User: The target is subunit III of a cbb3-type cytochrome c oxidase from Sphingomonas sp. YR710.

Target sequence: MKNKQSPSPSGFHPSREPTHLTPTIMSRKTGWSVPYCSMMLTGARKVPLERAIIIYETTGAKMGPLKDATDAEIAALCHYAHGHSG

Starting nanobody: QVQLQESGGGLVQPGGSLTLSCAASGYIDNVILMGWFRQAPGKENEGVAAIQIESGGTTYADSVKGRFTISRDNAKDTVYLRMNSLKPEDTAIYYCASASYDERYNRVTFYWGQGTQVTVSS

How does this design sit on the target?

Reply: All structures and effects on binding here are computed predictions, not laboratory measurements. Numbering is sequential along each chain, with no antibody scheme.

In CDR3, Tyr101 and Asn106 hydrogen-bond to the target backbone at Leu49 and Val47, while Val108 and Phe110 meet the target's helical Leu77. Binder residues Ile32, Leu33, Phe37, Gln52 and Thr59 lie along the same helix, between target Ala76 and Tyr80.

User: What does Phe110Asn do?

Reply: Phe110 rests against target Glu73 and Leu77. The mutant ranks far below its parent, the best design so far, and has no reliable predicted pose. A small amide probably cannot replace the ring's nonpolar surface.

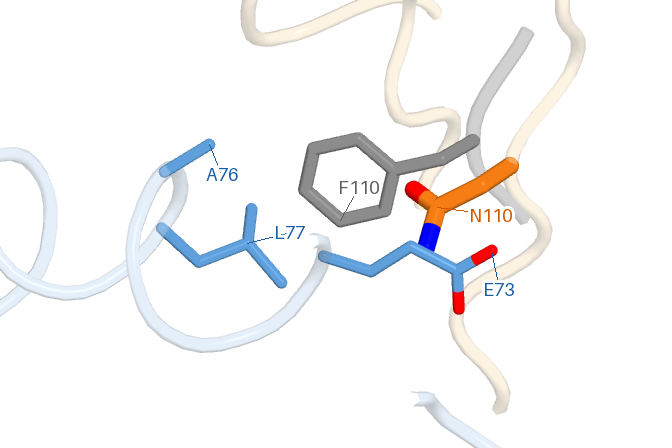
Phe110Asn beside target Glu73, Ala76 and Leu77, with the old side chain gray, the new orange and target residues blue. These views use one predicted model apiece and draw its polar contacts as dashes; only those that persist from model to model count as bonds in the text.

User: And Thr58Tyr, in CDR2?

Reply: Thr58 has no consistent target contact. The mutation is predicted to be neutral and is not kept. Tyrosine lies against target His84 and forms a backbone hydrogen bond with it, but binder Gln52 loses its bond to target His79, perhaps cancelling the gain.

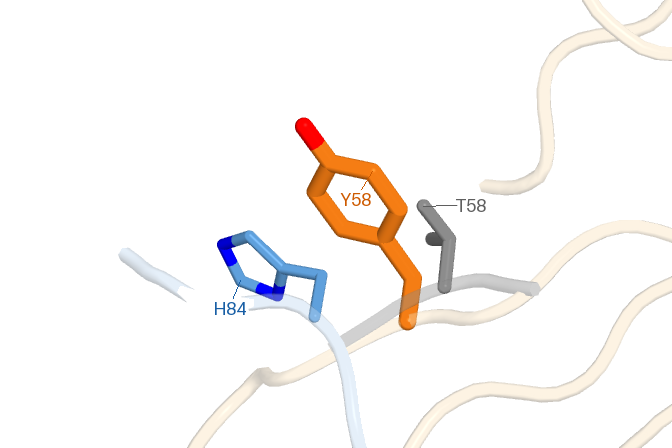
Thr58Tyr with target His84.

User: What about Glu103Lys?

Reply: Glu103, in CDR3, only grazes target Lys46. This charge reversal ranks higher and becomes the parent. The pose shifts, yet the new lysine also just brushes Lys46, so the contacts do not explain the gain.

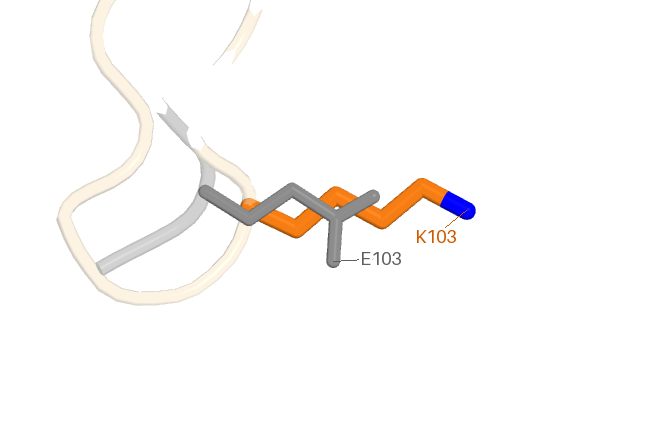
Glu103Lys, with no target residue close enough to draw.

User: How does Phe110Leu fare?

Reply: The ring still sits on target Glu73 and Leu77. Replacing it is expected to hurt badly. No dependable pose emerges, suggesting that hydrophobicity alone is insufficient here.

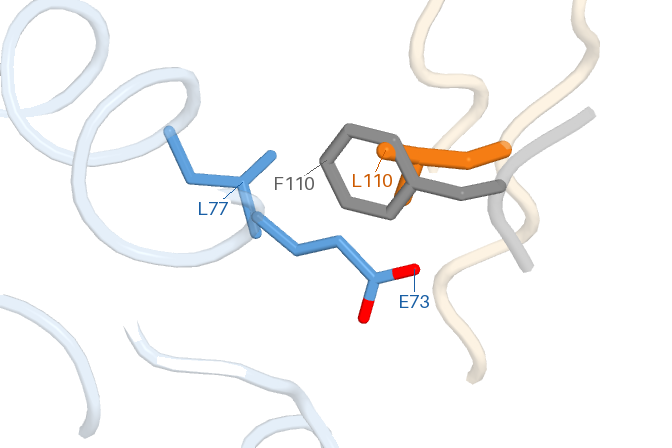
Phe110Leu with target Glu73 and Leu77.

User: What happens with Gly57Lys?

Reply: Gly57, in CDR2, makes no lasting contact. The mutant ranks lower. Lysine skims target His82 and Gly83 in a shifted pose, possibly too little return for losing glycine's backbone freedom.

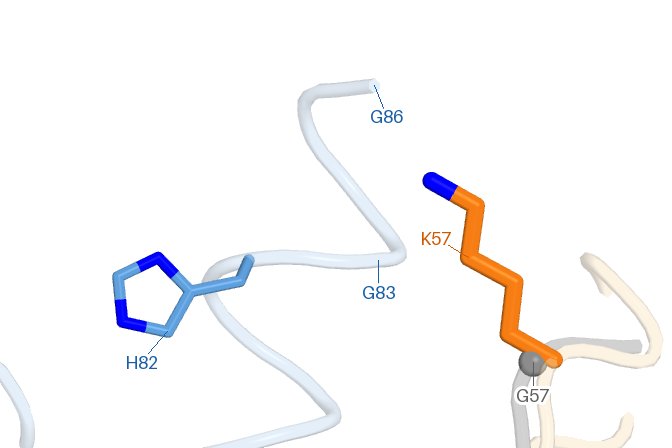
Gly57Lys near target His82, Gly83 and Gly86, with the old binder laid onto the new pose.

User: And Leu33Asn, in CDR1?

Reply: Leu33 touches target Ala76. The mutation is predicted to be deleterious. Asparagine finds no stable partner, the binder moves, and its Ile32 leaves target Tyr80. A polar amide probably suits this nonpolar patch poorly.

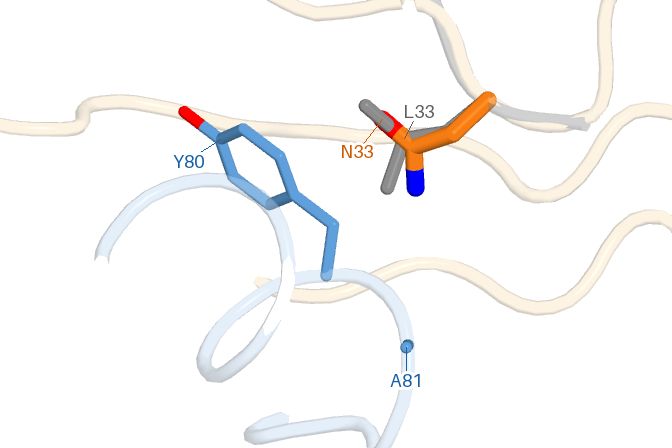
Leu33Asn near target Tyr80 and Ala81, with the old binder laid onto the new pose.

User: What does Val108Leu do?

Reply: In the parent, Val108 contacts target Leu49 and Pro65. Leucine is expected to help and is carried forward alongside Lys103. It keeps those partners and also reaches target Leu77, so its extra carbon may fill the hydrophobic space between loop and helices. As the pose adjusts, binder Leu33 also gains Leu77, and binder Thr59 trades target His79 for Phe12.

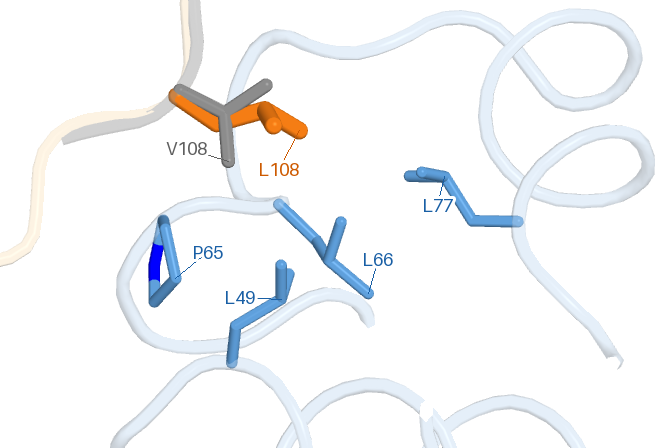
Val108Leu among target Leu49, Pro65, Leu66 and Leu77, with the old binder laid onto the new pose.

User: How about Leu33Trp?

Reply: Leu33 now meets target Ala76 and Leu77. Tryptophan ranks lower. It touches the same residues, but the pose changes, and binder Ile32, Gln52 and Thr59 lose their packing against target Tyr80, His79 and Phe12, respectively. Its bulk probably displaces these neighbours.

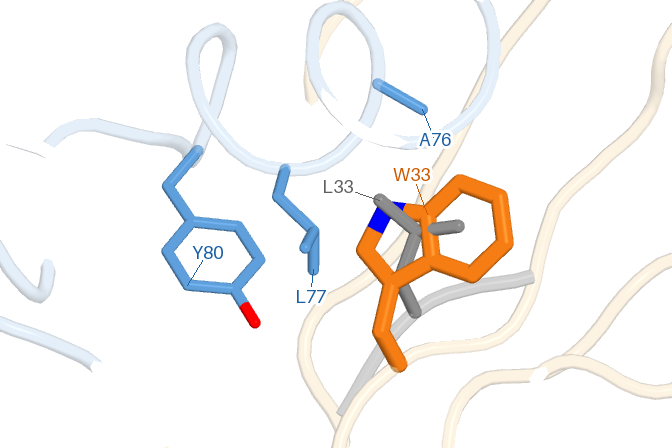
Leu33Trp with target Ala76, Leu77 and Tyr80.

User: What does Phe110Leu do in this parent?

Reply: Phe110 again covers target Glu73 and Leu77. The mutant ranks far lower. Leucine retains only Glu73 in an altered pose, binder Leu108 loses target Pro65, and binder Thr59 returns from target Phe12 to His79. The ring's reach to Leu77 may steady the surrounding interface.

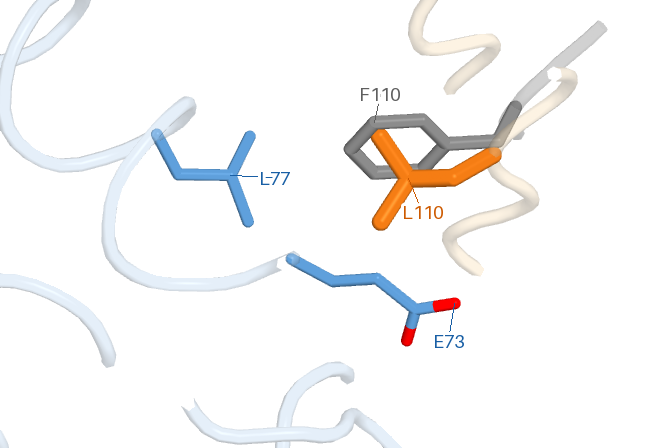
Phe110Leu beside target Glu73 and Leu77.

User: And Leu33Val?

Reply: Leu33 spans target Ala76 and Leu77. Shortening it is expected to hurt. Valine holds only Leu77, apparently lacking the length to cover both, and binder Thr59 swaps target Phe12 for His79.

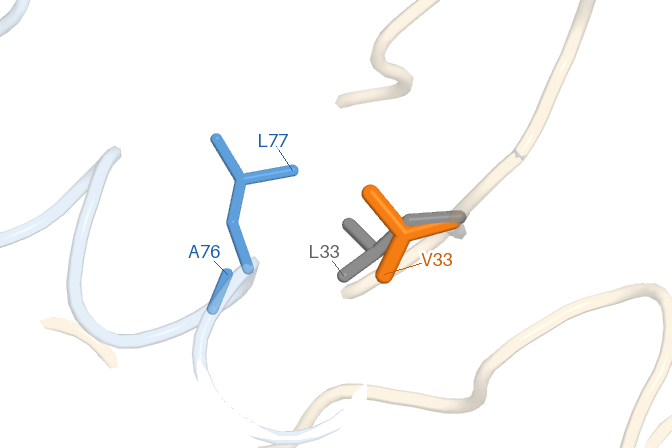
Leu33Val with target Ala76 and Leu77.

User: What comes of Ile32Trp?

Reply: Ile32, in CDR1, leans on target Tyr80. The mutation is predicted to be strongly deleterious. Tryptophan keeps Tyr80 and adds target Leu77, but the binder repositions: its Leu33 loses Leu77, its Gln52 stops packing against target His79, and its Thr59 moves from target Phe12 to His79 and Tyr80. The large ring seems to gain contact at its neighbours' expense.

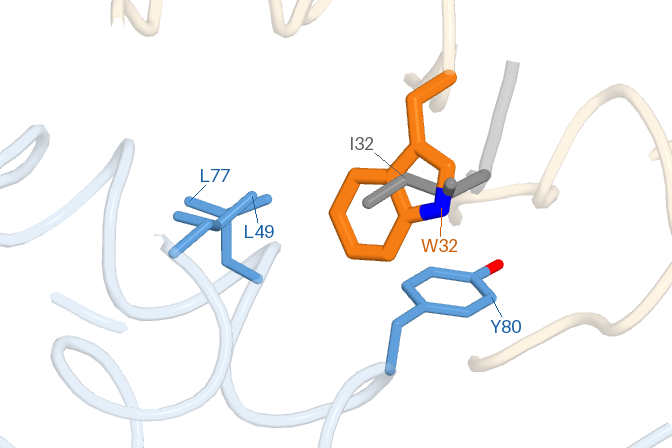
Ile32Trp with target Leu49, Leu77 and Tyr80.

User: What about Leu108Arg?

Reply: Leu108 nestles among target Leu49, Pro65 and Leu77. Arginine ranks far lower, and the binder cannot be placed with confidence. Burying a long, charged side chain among nonpolar ones is probably too costly.

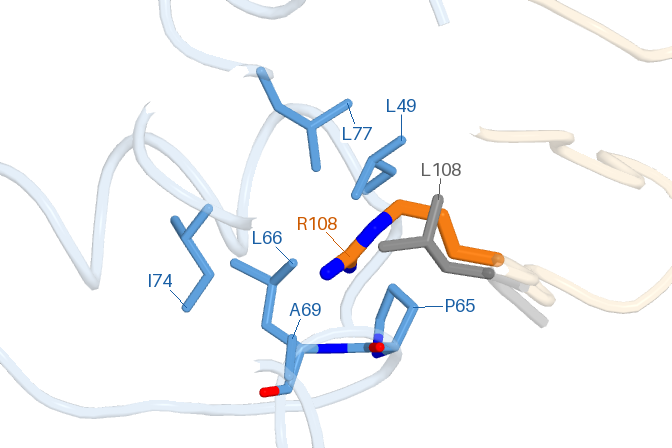
Leu108Arg laid onto the earlier design's pose, among target Leu49, Pro65, Leu66, Ala69, Ile74 and Leu77.

User: How does the Leu33Phe trial go?

Reply: Leu33 lies across target Ala76 and Leu77. Phenylalanine is expected to hurt. It keeps only Leu77, and in the shifted pose binder Phe37, Gln52 and Thr59 lose packing with target Ala72, His79 and Phe12, respectively. With polar, shorter and aromatic replacements all ranking lower, leucine's size and shape appear to matter along with its hydrophobicity.

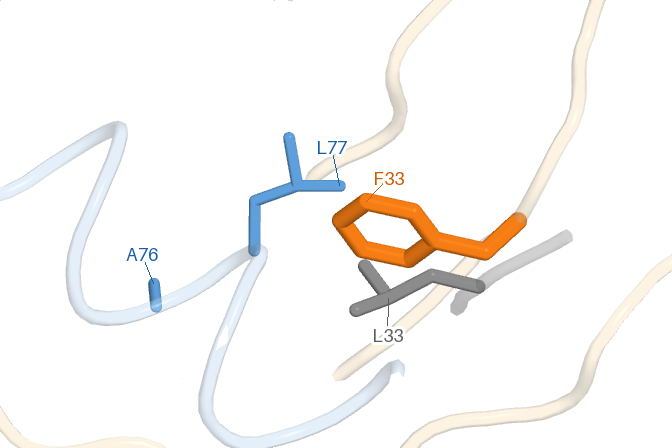
Leu33Phe with target Ala76 and Leu77.

User: And Gln52Leu, in CDR2?

Reply: Gln52 hydrogen-bonds to the backbone of target His79 and lies against His79 and Tyr80. The mutation is predicted to be beneficial and joins the parent. Leucine gives up the bond but keeps the packing. Binder Glu46 gains a hydrogen bond to target Ser10, and binder Thr59 reaches target Cys78. A nonpolar side chain may suit these rings better, since it costs less to strip of water.

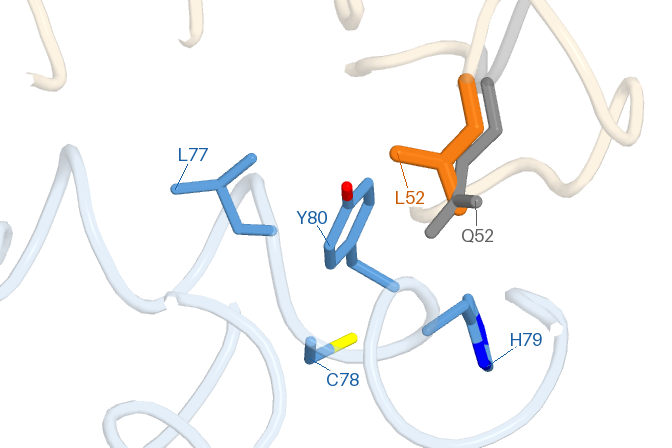
Gln52Leu with target Leu77, Cys78, His79 and Tyr80.

User: What does Phe110Tyr do?

Reply: Phe110 contacts target Glu73 and Leu77. Adding a hydroxyl is expected to hurt greatly. Tyrosine keeps only Glu73 as the pose moves, and binder Glu46, Thr59 and Leu108 lose target Ser10, Cys78 and Leu49, respectively. The site probably has little room for a polar tip on the ring.

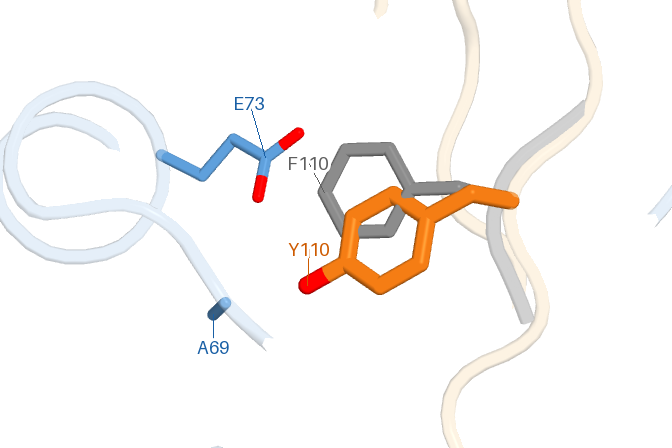
Phe110Tyr near target Ala69 and Glu73, with the old binder laid onto the new pose.

User: How about Tyr101His?

Reply: Tyr101 bonds to the backbone of target Leu49 and rests on Leu49 and Pro65. Histidine ranks far lower. Only its packing against Leu49 survives. In the changed pose, binder Trp112 gains a hydrogen bond to target Glu73, but binder Ile32, Glu46 and Thr59 lose target Leu77, Ser10 and Phe12, respectively. Histidine is probably too short to do tyrosine's bonding and packing together.

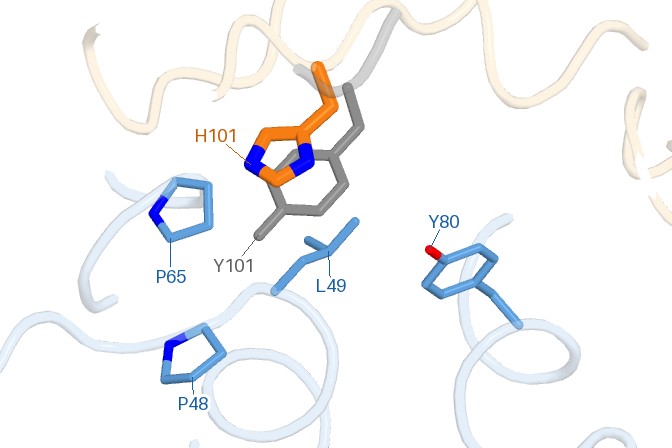
Tyr101His with target Pro48, Leu49, Pro65 and Tyr80.

User: And Ile28Leu?

Reply: Ile28, in CDR1, has no regular target partner. The mutant ranks about level, so the parent stays. Leucine finds no partner either, which may explain the tolerance, although binder Glu46 loses its bond to target Ser10.

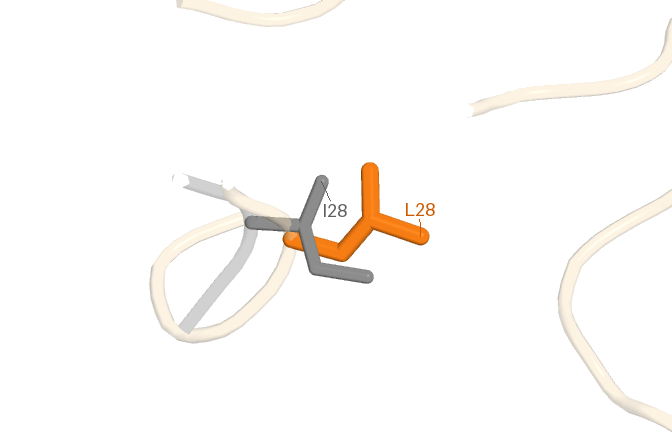
Ile28Leu, with no target residue close enough to draw.

User: What happens with Glu54Asn?

Reply: Glu54, in CDR2, makes no persistent target contact. The mutation is predicted to be deleterious. Asparagine makes none either, while binder Glu46 and Thr59 lose target Ser10 and Cys78. Contacts at the mutated position do not explain this result.

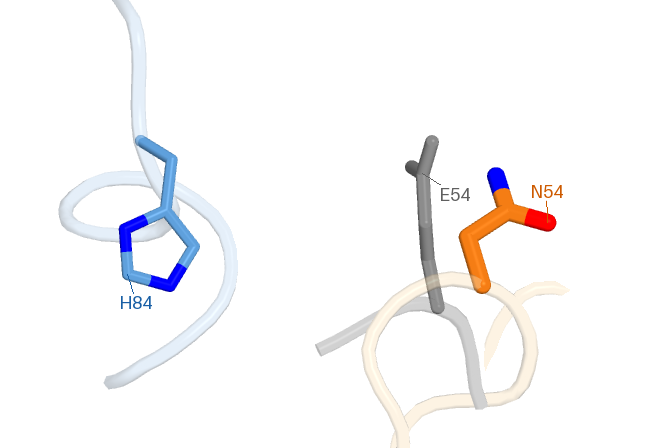
Glu54Asn near target His84.

User: Which design is best overall?

Reply: The one carrying Glu103Lys, Val108Leu and Gln52Leu. It ranks far higher than the start, and its interface is predicted with confidence.

Final sequence: QVQLQESGGGLVQPGGSLTLSCAASGYIDNVILMGWFRQAPGKENEGVAAILIESGGTTYADSVKGRFTISRDNAKDTVYLRMNSLKPEDTAIYYCASASYDKRYNRLTFYWGQGTQVTVSS

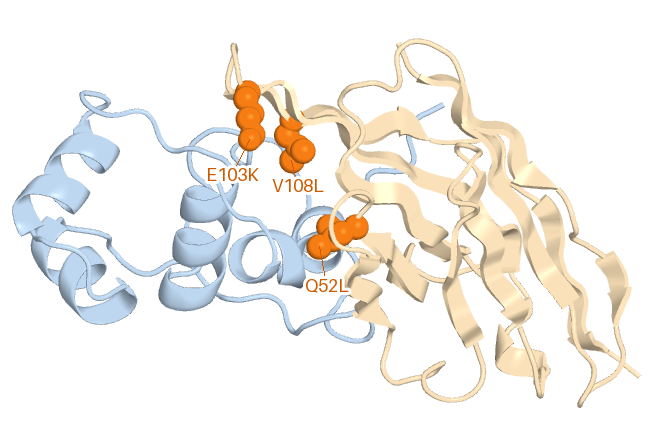
The final complex, with the target pale blue, the binder pale orange and side chains that differ from the start as orange spheres.

User: What does this target want from a binder?

Reply: The predictions favor closely fitted nonpolar side chains around target Leu77. On the binder, that means phenylalanine at 110, leucine at 108 bridging to target Leu49 and Pro65, and leucine at 33 reaching target Ala76. Binder Ile32 and Leu52 extend this surface to target Tyr80. Tyrosine is favored at 101, where it bonds to the target backbone, as does binder Asn106, which no trial changes. Lysine is preferred to glutamate at 103, and Glu54 and Gly57 to the replacements tried, though contacts do not show why.

The predictions disfavor polar or charged replacements in the hydrophobic patch, bulky aromatics at binder positions 32 and 33, and shorter side chains at 33, 101 or 110. An added contact is not expected to help when it costs the neighbouring residues theirs.